# Design notes: a nanobody against a HAD domain-containing protein

The target is a HAD domain-containing protein from *Hydrogenophaga* sp.

Target sequence: MSIDTTPAPELGPGQGLAPVVFLDFDGVTHPEVCTRDKLFTCLPLIEDVLRQHPRAEIVISSSWREHHPLSELRGFFAEDIAPRVVGCTPLAPEERARPGPAGVRHIECLTWLIVHRQDHPWIAIDDVPWLFNPGCPNLLLTHHRTGFTPANAAHLHSVLKRLSQ

Starting nanobody (VHH), the first current lead: EVQLAESGGGLVEPGGSLRLSCAASGRTISGYYMGWGRQAPGKQRELVATISFEGNTDYVDSVKGRFTISRDNAKNTVYLQMNSLKPEDTAVYYCNAERPRRNGSGYNSWGQGTQVTVSS

The predicted pose of the binder on its target:
């Protein structure tokens, strides 16, 4: 569990809880298999959607969090988006990685939510469906060969609009 | 600003072995692509072995099967095991560190180098 998590801001009158976006990297911000110069080439599309939803917060669910501190992970984002990256999901213990139909990453996202943003609406962006419960309504699935596409952006926009109501 | 210090070079006969070490300081290497390059007299420096922060390795054909790159993030150290050495492997060997970047290759840091000489 990251101690770098940014505390939730106070709600204004009539505001619902801010949505949380759990963001994977490989197969999302760039194609899963790509040369180093292609890293993060899909991230601008994600950032453009996030600019339309300024209350949404970003939490890193990528395996990259095992190798990079939050300060470095923030550094991959545009300057106006980077402060909205508020934490990383915890690592599930190996023995807990095998519970029934609940996938490992789904567990990691829910654990983070319970501790840091209880009852916040959420969406995960990921390219690997079996890391989440079958049919998870909170998963926006990308294709690992392309990463995040304009069609995914329209989908994310629609979801965040609903979650922010 | 990672600093890299190579050691383990020397004189060795053809067919021999050497193990190079690269001690990193200033920053942990856990998020870096690490590598070994070499520069033979009159040639440009070339990367010959790389290892990603996730442990994936790659080699140029001329060293594949003979050289093994490894990393120990706890010791902040990278190694190059060189077996079946040939006179053509004679070069100054340099440790390389590259941090991933949005919009291209990351910043490259190189060490001071360690001489490897393979001669009969």
């Amino acid at each position: 569990m990251s101690i770098d998590t940014t505390p939730a801001p106070e709600l204004g009158p009539g505001q619902g809880l801010a949505p949380v976006v759990f963001l994977d990297f490989d197969g999302v911000t760039h194609p899963e298999v790509c040369t180093r110069d292609k890293l993060f080439t899909c991230l601008p599309l994600i950032e453009d959607v996030l600019r339309q939803h300024p209350r949404a917060e970003i939490v890193i669910s990528s395996s990259w969090r095992e190798h990079h501190p939050l300060s470095e992970l923030r550094g991959f984002f545009a300057e106006d988006i980077a402060p909205r990256v508020v934490g990383c999901t915890p690592l599930a213990p190996e023995e807990r990685a095998r519970p029934g139909p609940a996938g490992v990453r789904h567990i990691e996202c829910l654990t983070w939510l319970i501790v840091h943003r209880q009852d916040h609406p959420w969406i995960a962006i990921d390219d690997v469906p079996w890391l989440f419960n079958p049919g998870c309504p909170n998963l926006l699935l990308t294709h690992h060969r392309t990463g995040f596409t304009p069609a995914n952006a329209a989908h994310l926009h629609s979801v965040l609009k609903r979650l922010s109501q | 600003e990672v600093q890299l210090a190579e050691s383990g070079g020397g004189l060795v006969e053809p067919g021999g072995s050497l193990r190079l070490s690269c001690a990193a300081s200033g920053r942990t290497i856990s998020g870096y692509y690490m590598g070994w390059g070499r520069q033979a007299p009159g040639k440009q420096r070339e990367l010959v072995a790389t290892i990603s922060f996730e442990g994936n390795t790659d080699y140029v054909d001329s060293v594949k099967g003979r050289f093994t790159i490894s990393r120990d993030n706890a010791k902040n150290t990278v190694y190059l095991q060189m077996n079946s050495l040939k006179p053509e492997d004679t070069a100054v060997y340099y440790c390389n560190a590259e941090r991933p970047r949005r919009n291209g290759s990351g910043y490259n840091s190189w060490g001071q180098g360690t001489q490897v000489t393979v001669s009969s």

Nothing here was tested at the bench: the structures and every effect on binding are a model's predictions.

## CDR3 against F40, L43 and E47

Once R102K + G104H was made, the predicted interaction with the target was severely undermined. Both residues, numbered sequentially along the chain, sit in the binder's CDR3. In the current lead, R102 lay against the target's F40 and L43, formed a salt bridge with E47 and hydrogen-bonded to the backbone of F76. G104 made only slight contact with R36 and D37. The model could not place the variant with confidence, so its new contacts are unknown. Lysine keeps the positive charge but has fewer hydrogen-bonding groups than arginine, which may have mattered; the histidine at 104 could equally be to blame. The starting design remained the lead.

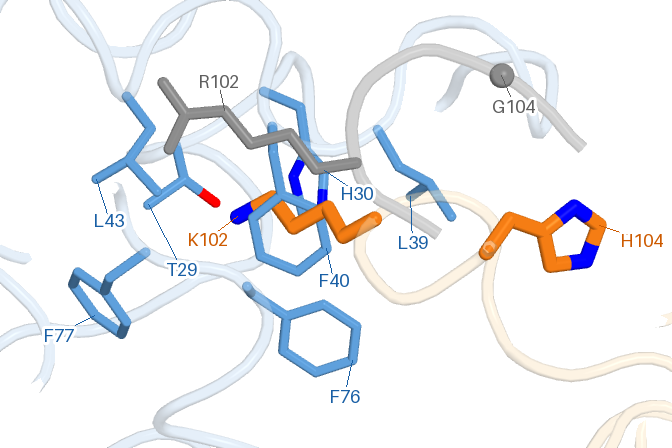
Close-up of R102K and G104H, laid onto the earlier design's pose, near target residues L39, F40, L43 and F76; the old side chains are gray, the new ones orange and the target's residues blue. Throughout, dashed lines are the polar contacts of just the one model drawn; only those that persist from model to model count as bonds in the text.

## CDR1 and CDR2 around R36 and H67

Change: S30Y + Y33W + F53Y. Predicted effect on the binder's hold on the target: far looser. In the lead, S30 of CDR1 hydrogen-bonded to the backbone of the target's H67, Y33 of CDR1 packed against R36, and F53 of CDR2 sat against W64, H67 and H68. No reliable arrangement emerged for the variant. One possible reason is size, since tyrosine at 30 and tryptophan at 33 are both bulkier than what they replaced. The three changes came together, so none can be singled out, and the lead stayed as it was.

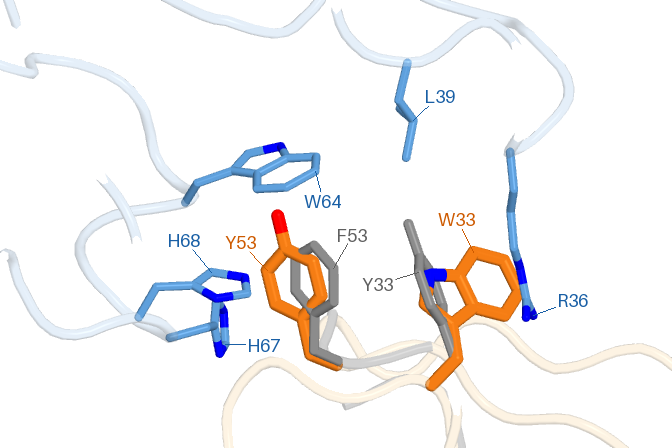
Close-up of Y33W and F53Y, laid onto the earlier design's pose, with target residues R36, L39, W64, H67 and H68.

G31R + Y33V + T50L — predicted call: much worse. Y33 again gave up its packing on the target's R36, this time to a small aliphatic side chain. G31 in CDR1 had only grazed H67 and H68, and T50 in CDR2 had only grazed R36. The model offered no trustworthy pose to compare. Valine has no aromatic ring to lay against R36, a plausible contributor, though arginine at 31 or leucine at 50 may have done the harm. The lead was unchanged.

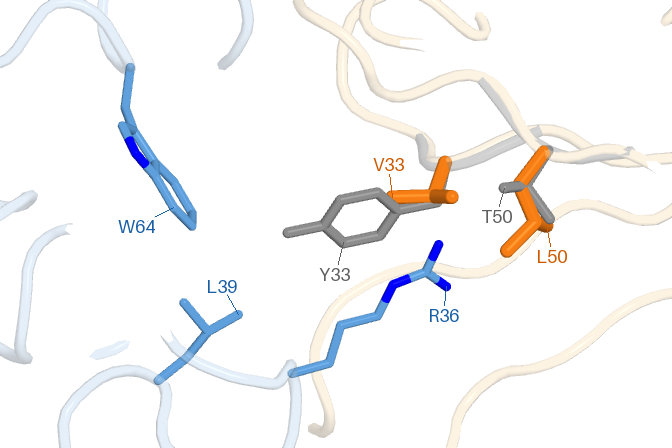
Close-up of Y33V and T50L, laid onto the earlier design's pose, with target residues R36, L39 and W64.

Under Y33F + Y107D, predicted affinity for the target went up, and this variant became the current lead. F33 still packed on the target's R36 and now reached L39 as well. Phenylalanine is tyrosine without the hydroxyl, and that less polar ring may suit a neighbor like leucine. Elsewhere, the backbone of G31 gained a hydrogen bond to H68, while P100 in CDR3 lost its packing on that same histidine. Residue 107, also in CDR3, had no steady target contact before or after, so the contacts do not show what the aspartate contributed.

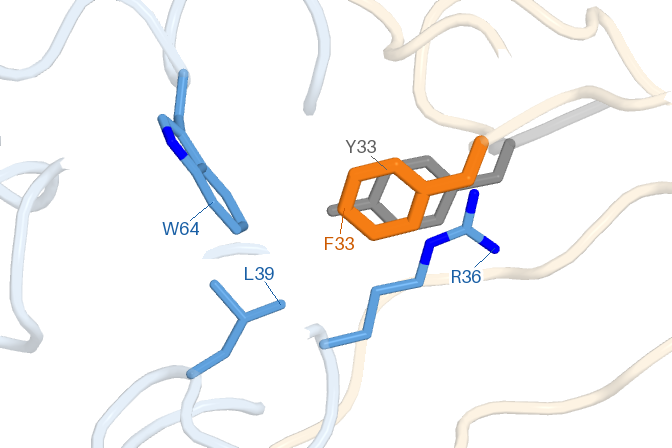
Close-up of Y33F with target residues R36, L39 and W64.

## F53 and the W64, H67 and H68 patch

Once F53Q + R99K + N103I was made, the predicted interaction with the target was badly undermined. F53 had been packing on the target's W64, H67 and H68, while R99 in CDR3 held a salt bridge with E72. N103, also in CDR3, had no steady contact. The variant's pose was too uncertain to read. Glutamine swaps an aromatic ring for a polar, flexible chain, which may fit this ring-rich patch poorly. Still, the lysine and isoleucine arrived at the same time, so the blame stays shared. The lead was kept.

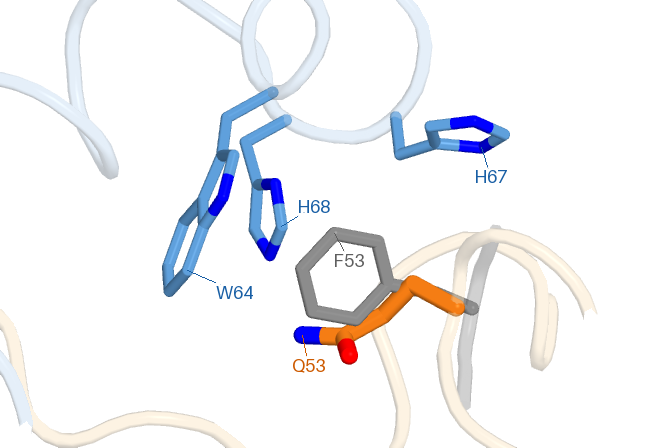
Close-up of F53Q, laid onto the earlier design's pose, with target residues W64, H67 and H68.

Change: F33Y + F53Y + G104L. Predicted effect on the binder's hold on the target: far looser. This restored the tyrosine at 33 and added a hydroxyl at 53 too. Before the change, F33 packed on the target's R36 and L39, F53 covered W64, H67 and H68, and G104 lightly touched R36 and D37. Afterward the model had no dependable placement. The added hydroxyls may be awkward in contacts made largely by ring faces and carbon, but leucine at 104 is a further suspect. The lead did not move.

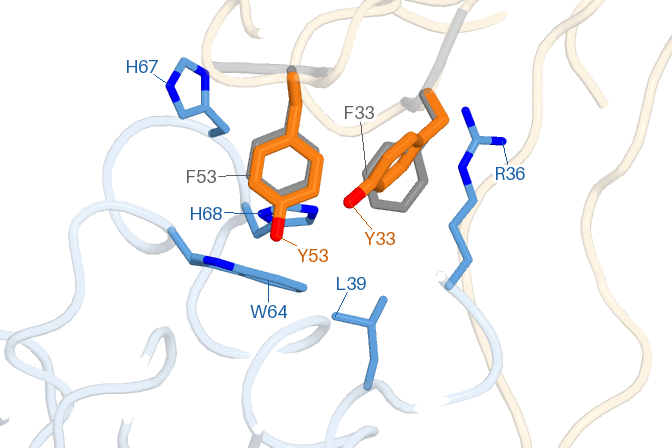
Close-up of F33Y and F53Y, laid onto the earlier design's pose, with target residues R36, L39, W64, H67 and H68.

## The CDR1 tip at H67 and CDR3 beside D37

S30E + Y32L + S105R — predicted call: better, and the variant became the current lead. At 30, a backbone hydrogen bond to the target's H67 gave way to a glutamate that both hydrogen-bonded to H67 and packed on it. At 105 in CDR3, a serine without steady contact became an arginine packed on R36 and D37. That arginine sits close to the like charge of R36, a likely cost that the neighboring acid D37 may offset. L32, like the tyrosine before it, had no steady contact. The gain belongs to the set, not to any one change.

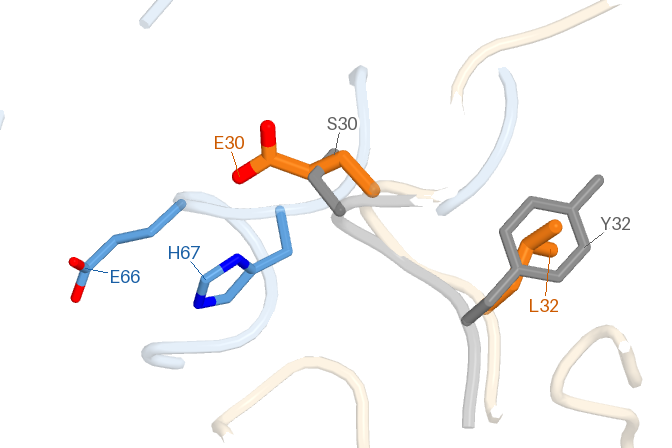
Close-up of S30E and Y32L with target residues E66 and H67.

Under G31P + E98K, predicted affinity for the target went down sharply. In the lead, the backbone of G31 hydrogen-bonded to the target's H68, and E98 in CDR3 formed a salt bridge with R36. The model found no convincing pose for the variant. Lysine at 98 would set positive charge against positive charge where there had been an attraction, a likely source of trouble. Proline also restricts the backbone at 31, so the two effects cannot be separated. The lead stood.

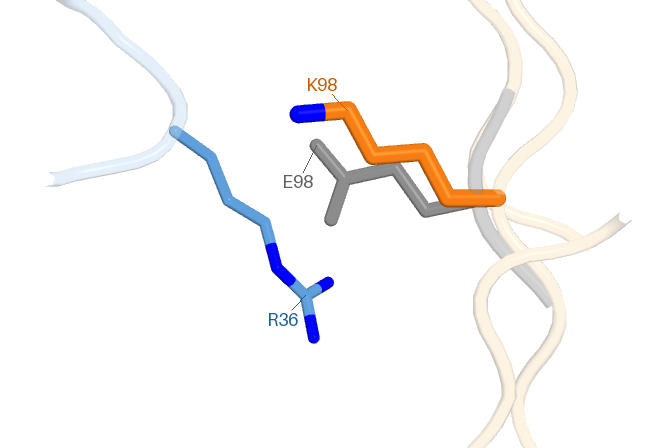
Close-up of E98K, laid onto the earlier design's pose, with target residue R36.

Once E30Y + F53E + G104H was made, the predicted interaction with the target was heavily undermined. The change removed the acid that had bonded to and packed on the target's H67, and it replaced the F53 ring on W64, H67 and H68 with a charged chain. G104, which had made only passing contact with R36 and D37, became histidine. No firm binding pose resulted. Losing the aromatic surface at 53 is a reasonable suspect, but not an isolated one. The lead carried on unaltered.

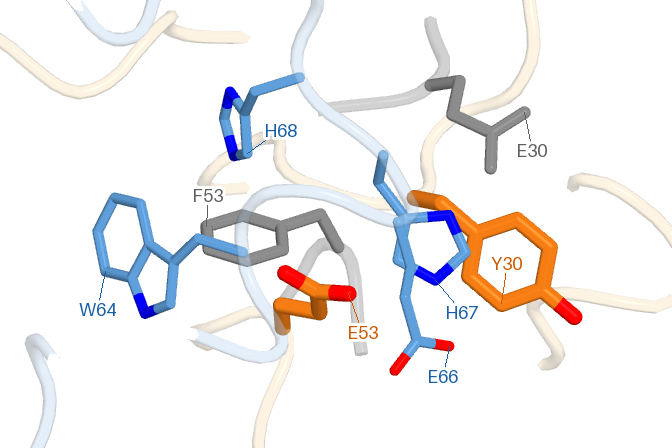
Close-up of E30Y and F53E with target residues W64, E66, H67 and H68.

Change: E30D + G104R + N108T. Predicted effect on the binder's hold on the target: tighter, making this the current lead. D30 kept both the hydrogen bond to the target's H67 and the packing on it, so the shorter acid did the same job. R104 formed a backbone-to-backbone hydrogen bond with D37. Next to it, the unchanged N103 gained a backbone-to-backbone bond with L39 and packed on T41. These added contacts may account for the gain, though the contacts name no role for the arginine side chain itself. T108 in CDR3 touched nothing steadily, as before.

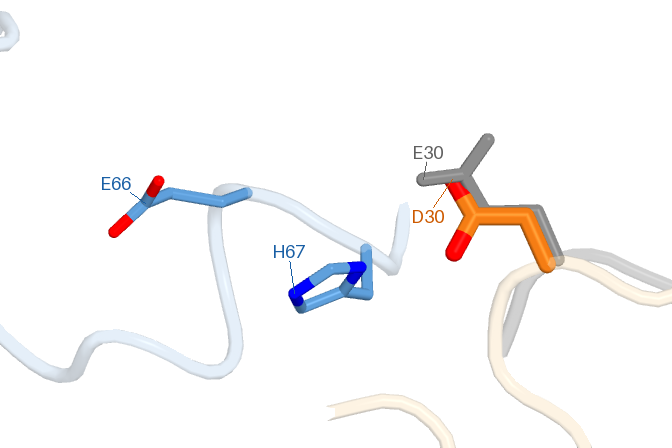
Close-up of E30D with target residues E66 and H67.

## R36 and its neighbors, from CDR1 and CDR3

F33I + R102E + R105Y — predicted call: much worse. In the lead, F33 packed on the target's R36 and L39, R105 packed on R36 and D37, and R102 held its salt bridge with E47 alongside its contacts with F40, L43 and F76. The variant's placement could not be trusted. Glutamate at 102 would face E47 with a matching negative charge, probably turning attraction into repulsion. Two other contact residues changed as well, so that remains one explanation among several. The lead was retained.

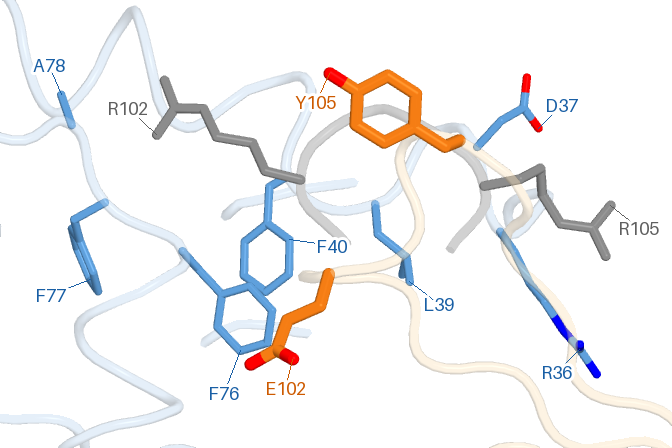
Close-up of R102E and R105Y, laid onto the earlier design's pose, with target residues R36, D37, L39, F40 and F76.

Under G31N + E98D, predicted affinity for the target fell steeply, yet here the new contacts could be read. N31 packed on the target's H68 and hydrogen-bonded to E72, where G31 had only brushed H67 and H68. D98 kept the salt bridge with R36. Against that, D30 lost both its contacts with H67, and N103 lost its backbone bond with L39. The losses point in the same direction as the outcome, but they do not fully explain its size. New contacts at one position did not guarantee a better prediction overall. The lead held.

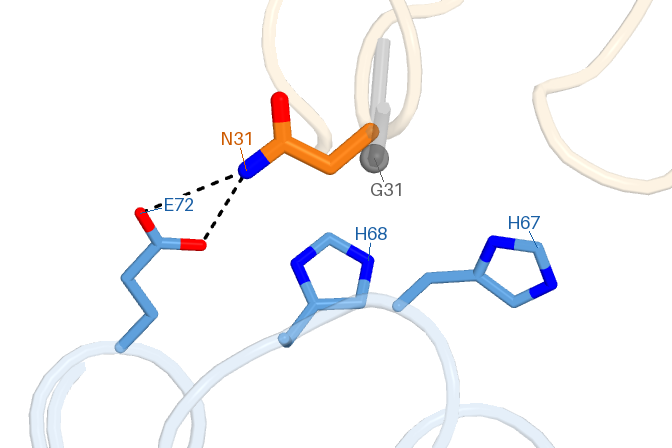
Close-up of G31N with target residues H67, H68 and E72.

## R102, N103 and the edge of CDR1

Once G31Y + R102L was made, the predicted interaction with the target was profoundly undermined. Leucine could still offer a greasy surface to the target's F40 and L43, but it has no charge for E47 and cannot hydrogen-bond to the backbone of F76 through its side chain. That is a likely reason, although tyrosine at 31 also put a large ring where glycine had been. The model gave no clear pose to settle the matter, and the lead was kept.

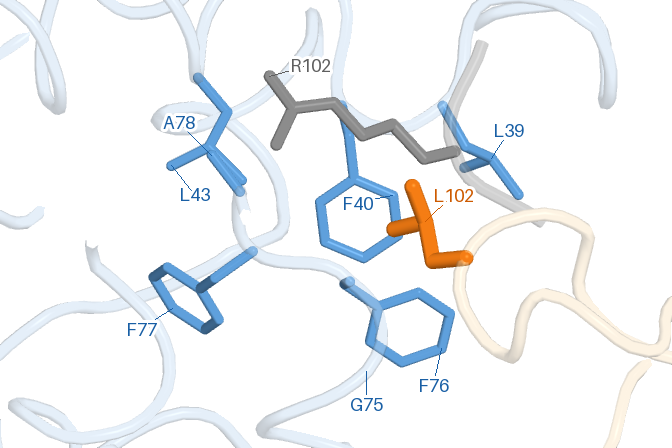
Close-up of R102L, laid onto the earlier design's pose, with target residues L39, F40, L43 and F76.

Change: G31S + N103L. Predicted effect on the binder's hold on the target: far looser. N103 had bonded through its backbone to the backbone of the target's L39 and packed on T41; G31 had made only faint contact with H67 and H68. The variant's pose was left unresolved. Leucine loses asparagine's polar group beside T41, which may have hurt, but even the small serine at 31 cannot be cleared. The lead stayed in place.

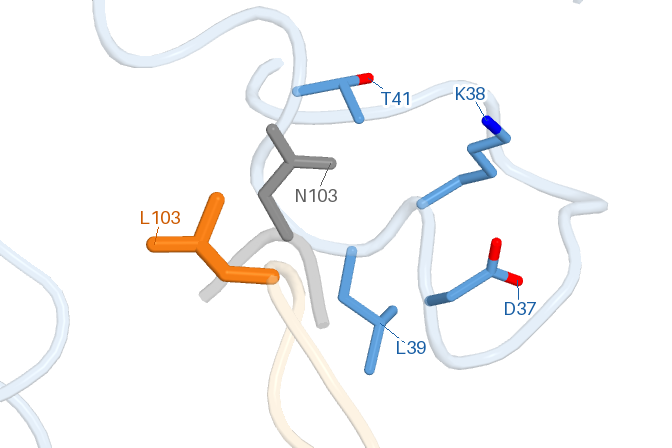
Close-up of N103L, laid onto the earlier design's pose, with target residues D37, K38, L39 and T41.

D30M + F33I + M34H — predicted call: much worse. D30 had hydrogen-bonded to the target's H67 and packed on it, and F33 had packed on R36 and L39. M34, also in CDR1, had no steady contact. Again, no pose was secure enough to interpret. Methionine carries no charge and lacks the acid group that met H67, a plausible loss, but all three changes share the result. The lead was not replaced.

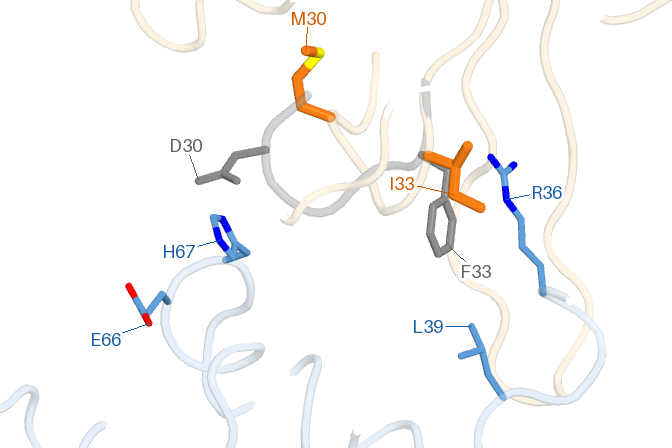
Close-up of D30M and F33I, laid onto the earlier design's pose, with target residues R36, L39, E66 and H67.

## The whole interface

The overall best was therefore the variant that brought in E30D + G104R + N108T, built on the two earlier gains. It was predicted to bind far better than the starting design, with a confidently modelled interface.

Final binder sequence: EVQLAESGGGLVEPGGSLRLSCAASGRTIDGLFMGWGRQAPGKQRELVATISFEGNTDYVDSVKGRFTISRDNAKNTVYLQMNSLKPEDTAVYYCNAERPRRNRRGDTSWGQGTQVTVSS

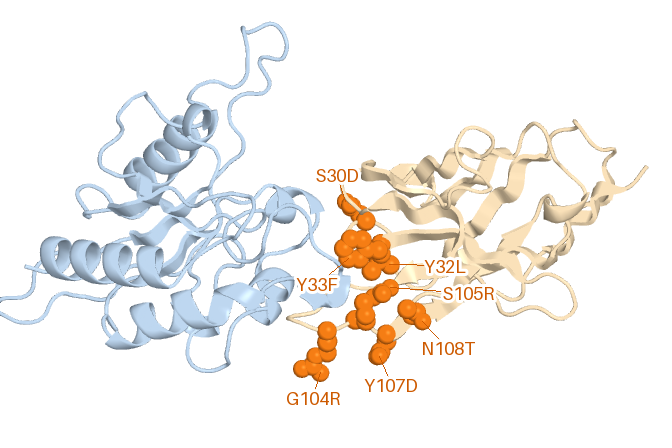
The whole final complex, with the target pale blue, the binder pale orange and the side chains that differ from the start shown as orange spheres.

## What this target wants from a binder

The predictions favor an acid at binder position 30, where glutamate and then aspartate met the target's H67; tyrosine and methionine appeared only in variants that fared far worse. At 33 they favor phenylalanine against R36 and L39, since tyrosine, tryptophan, valine and isoleucine all did less well in their combinations. At 53, phenylalanine is best kept on W64, H67 and H68: tyrosine, glutamine and glutamate each came with a large predicted loss.

In CDR3, the predictions favor keeping E98 opposite R36 and R102 between F40, L43, E47 and F76. Charge alone may not be enough, because lysine at 102 and aspartate at 98 also sat in much weaker variants. N103 is worth leaving alone, and arginine suited both 104 and 105 in the variants that gained. Glycine at 31 is the cautious choice, as all five replacements accompanied large losses.

What to avoid is reversed charge at 98 or 102, and polar or charged replacements for the ring at 53. Every variant combined several changes, so these are patterns rather than isolated effects, and single changes would be the natural way to test them.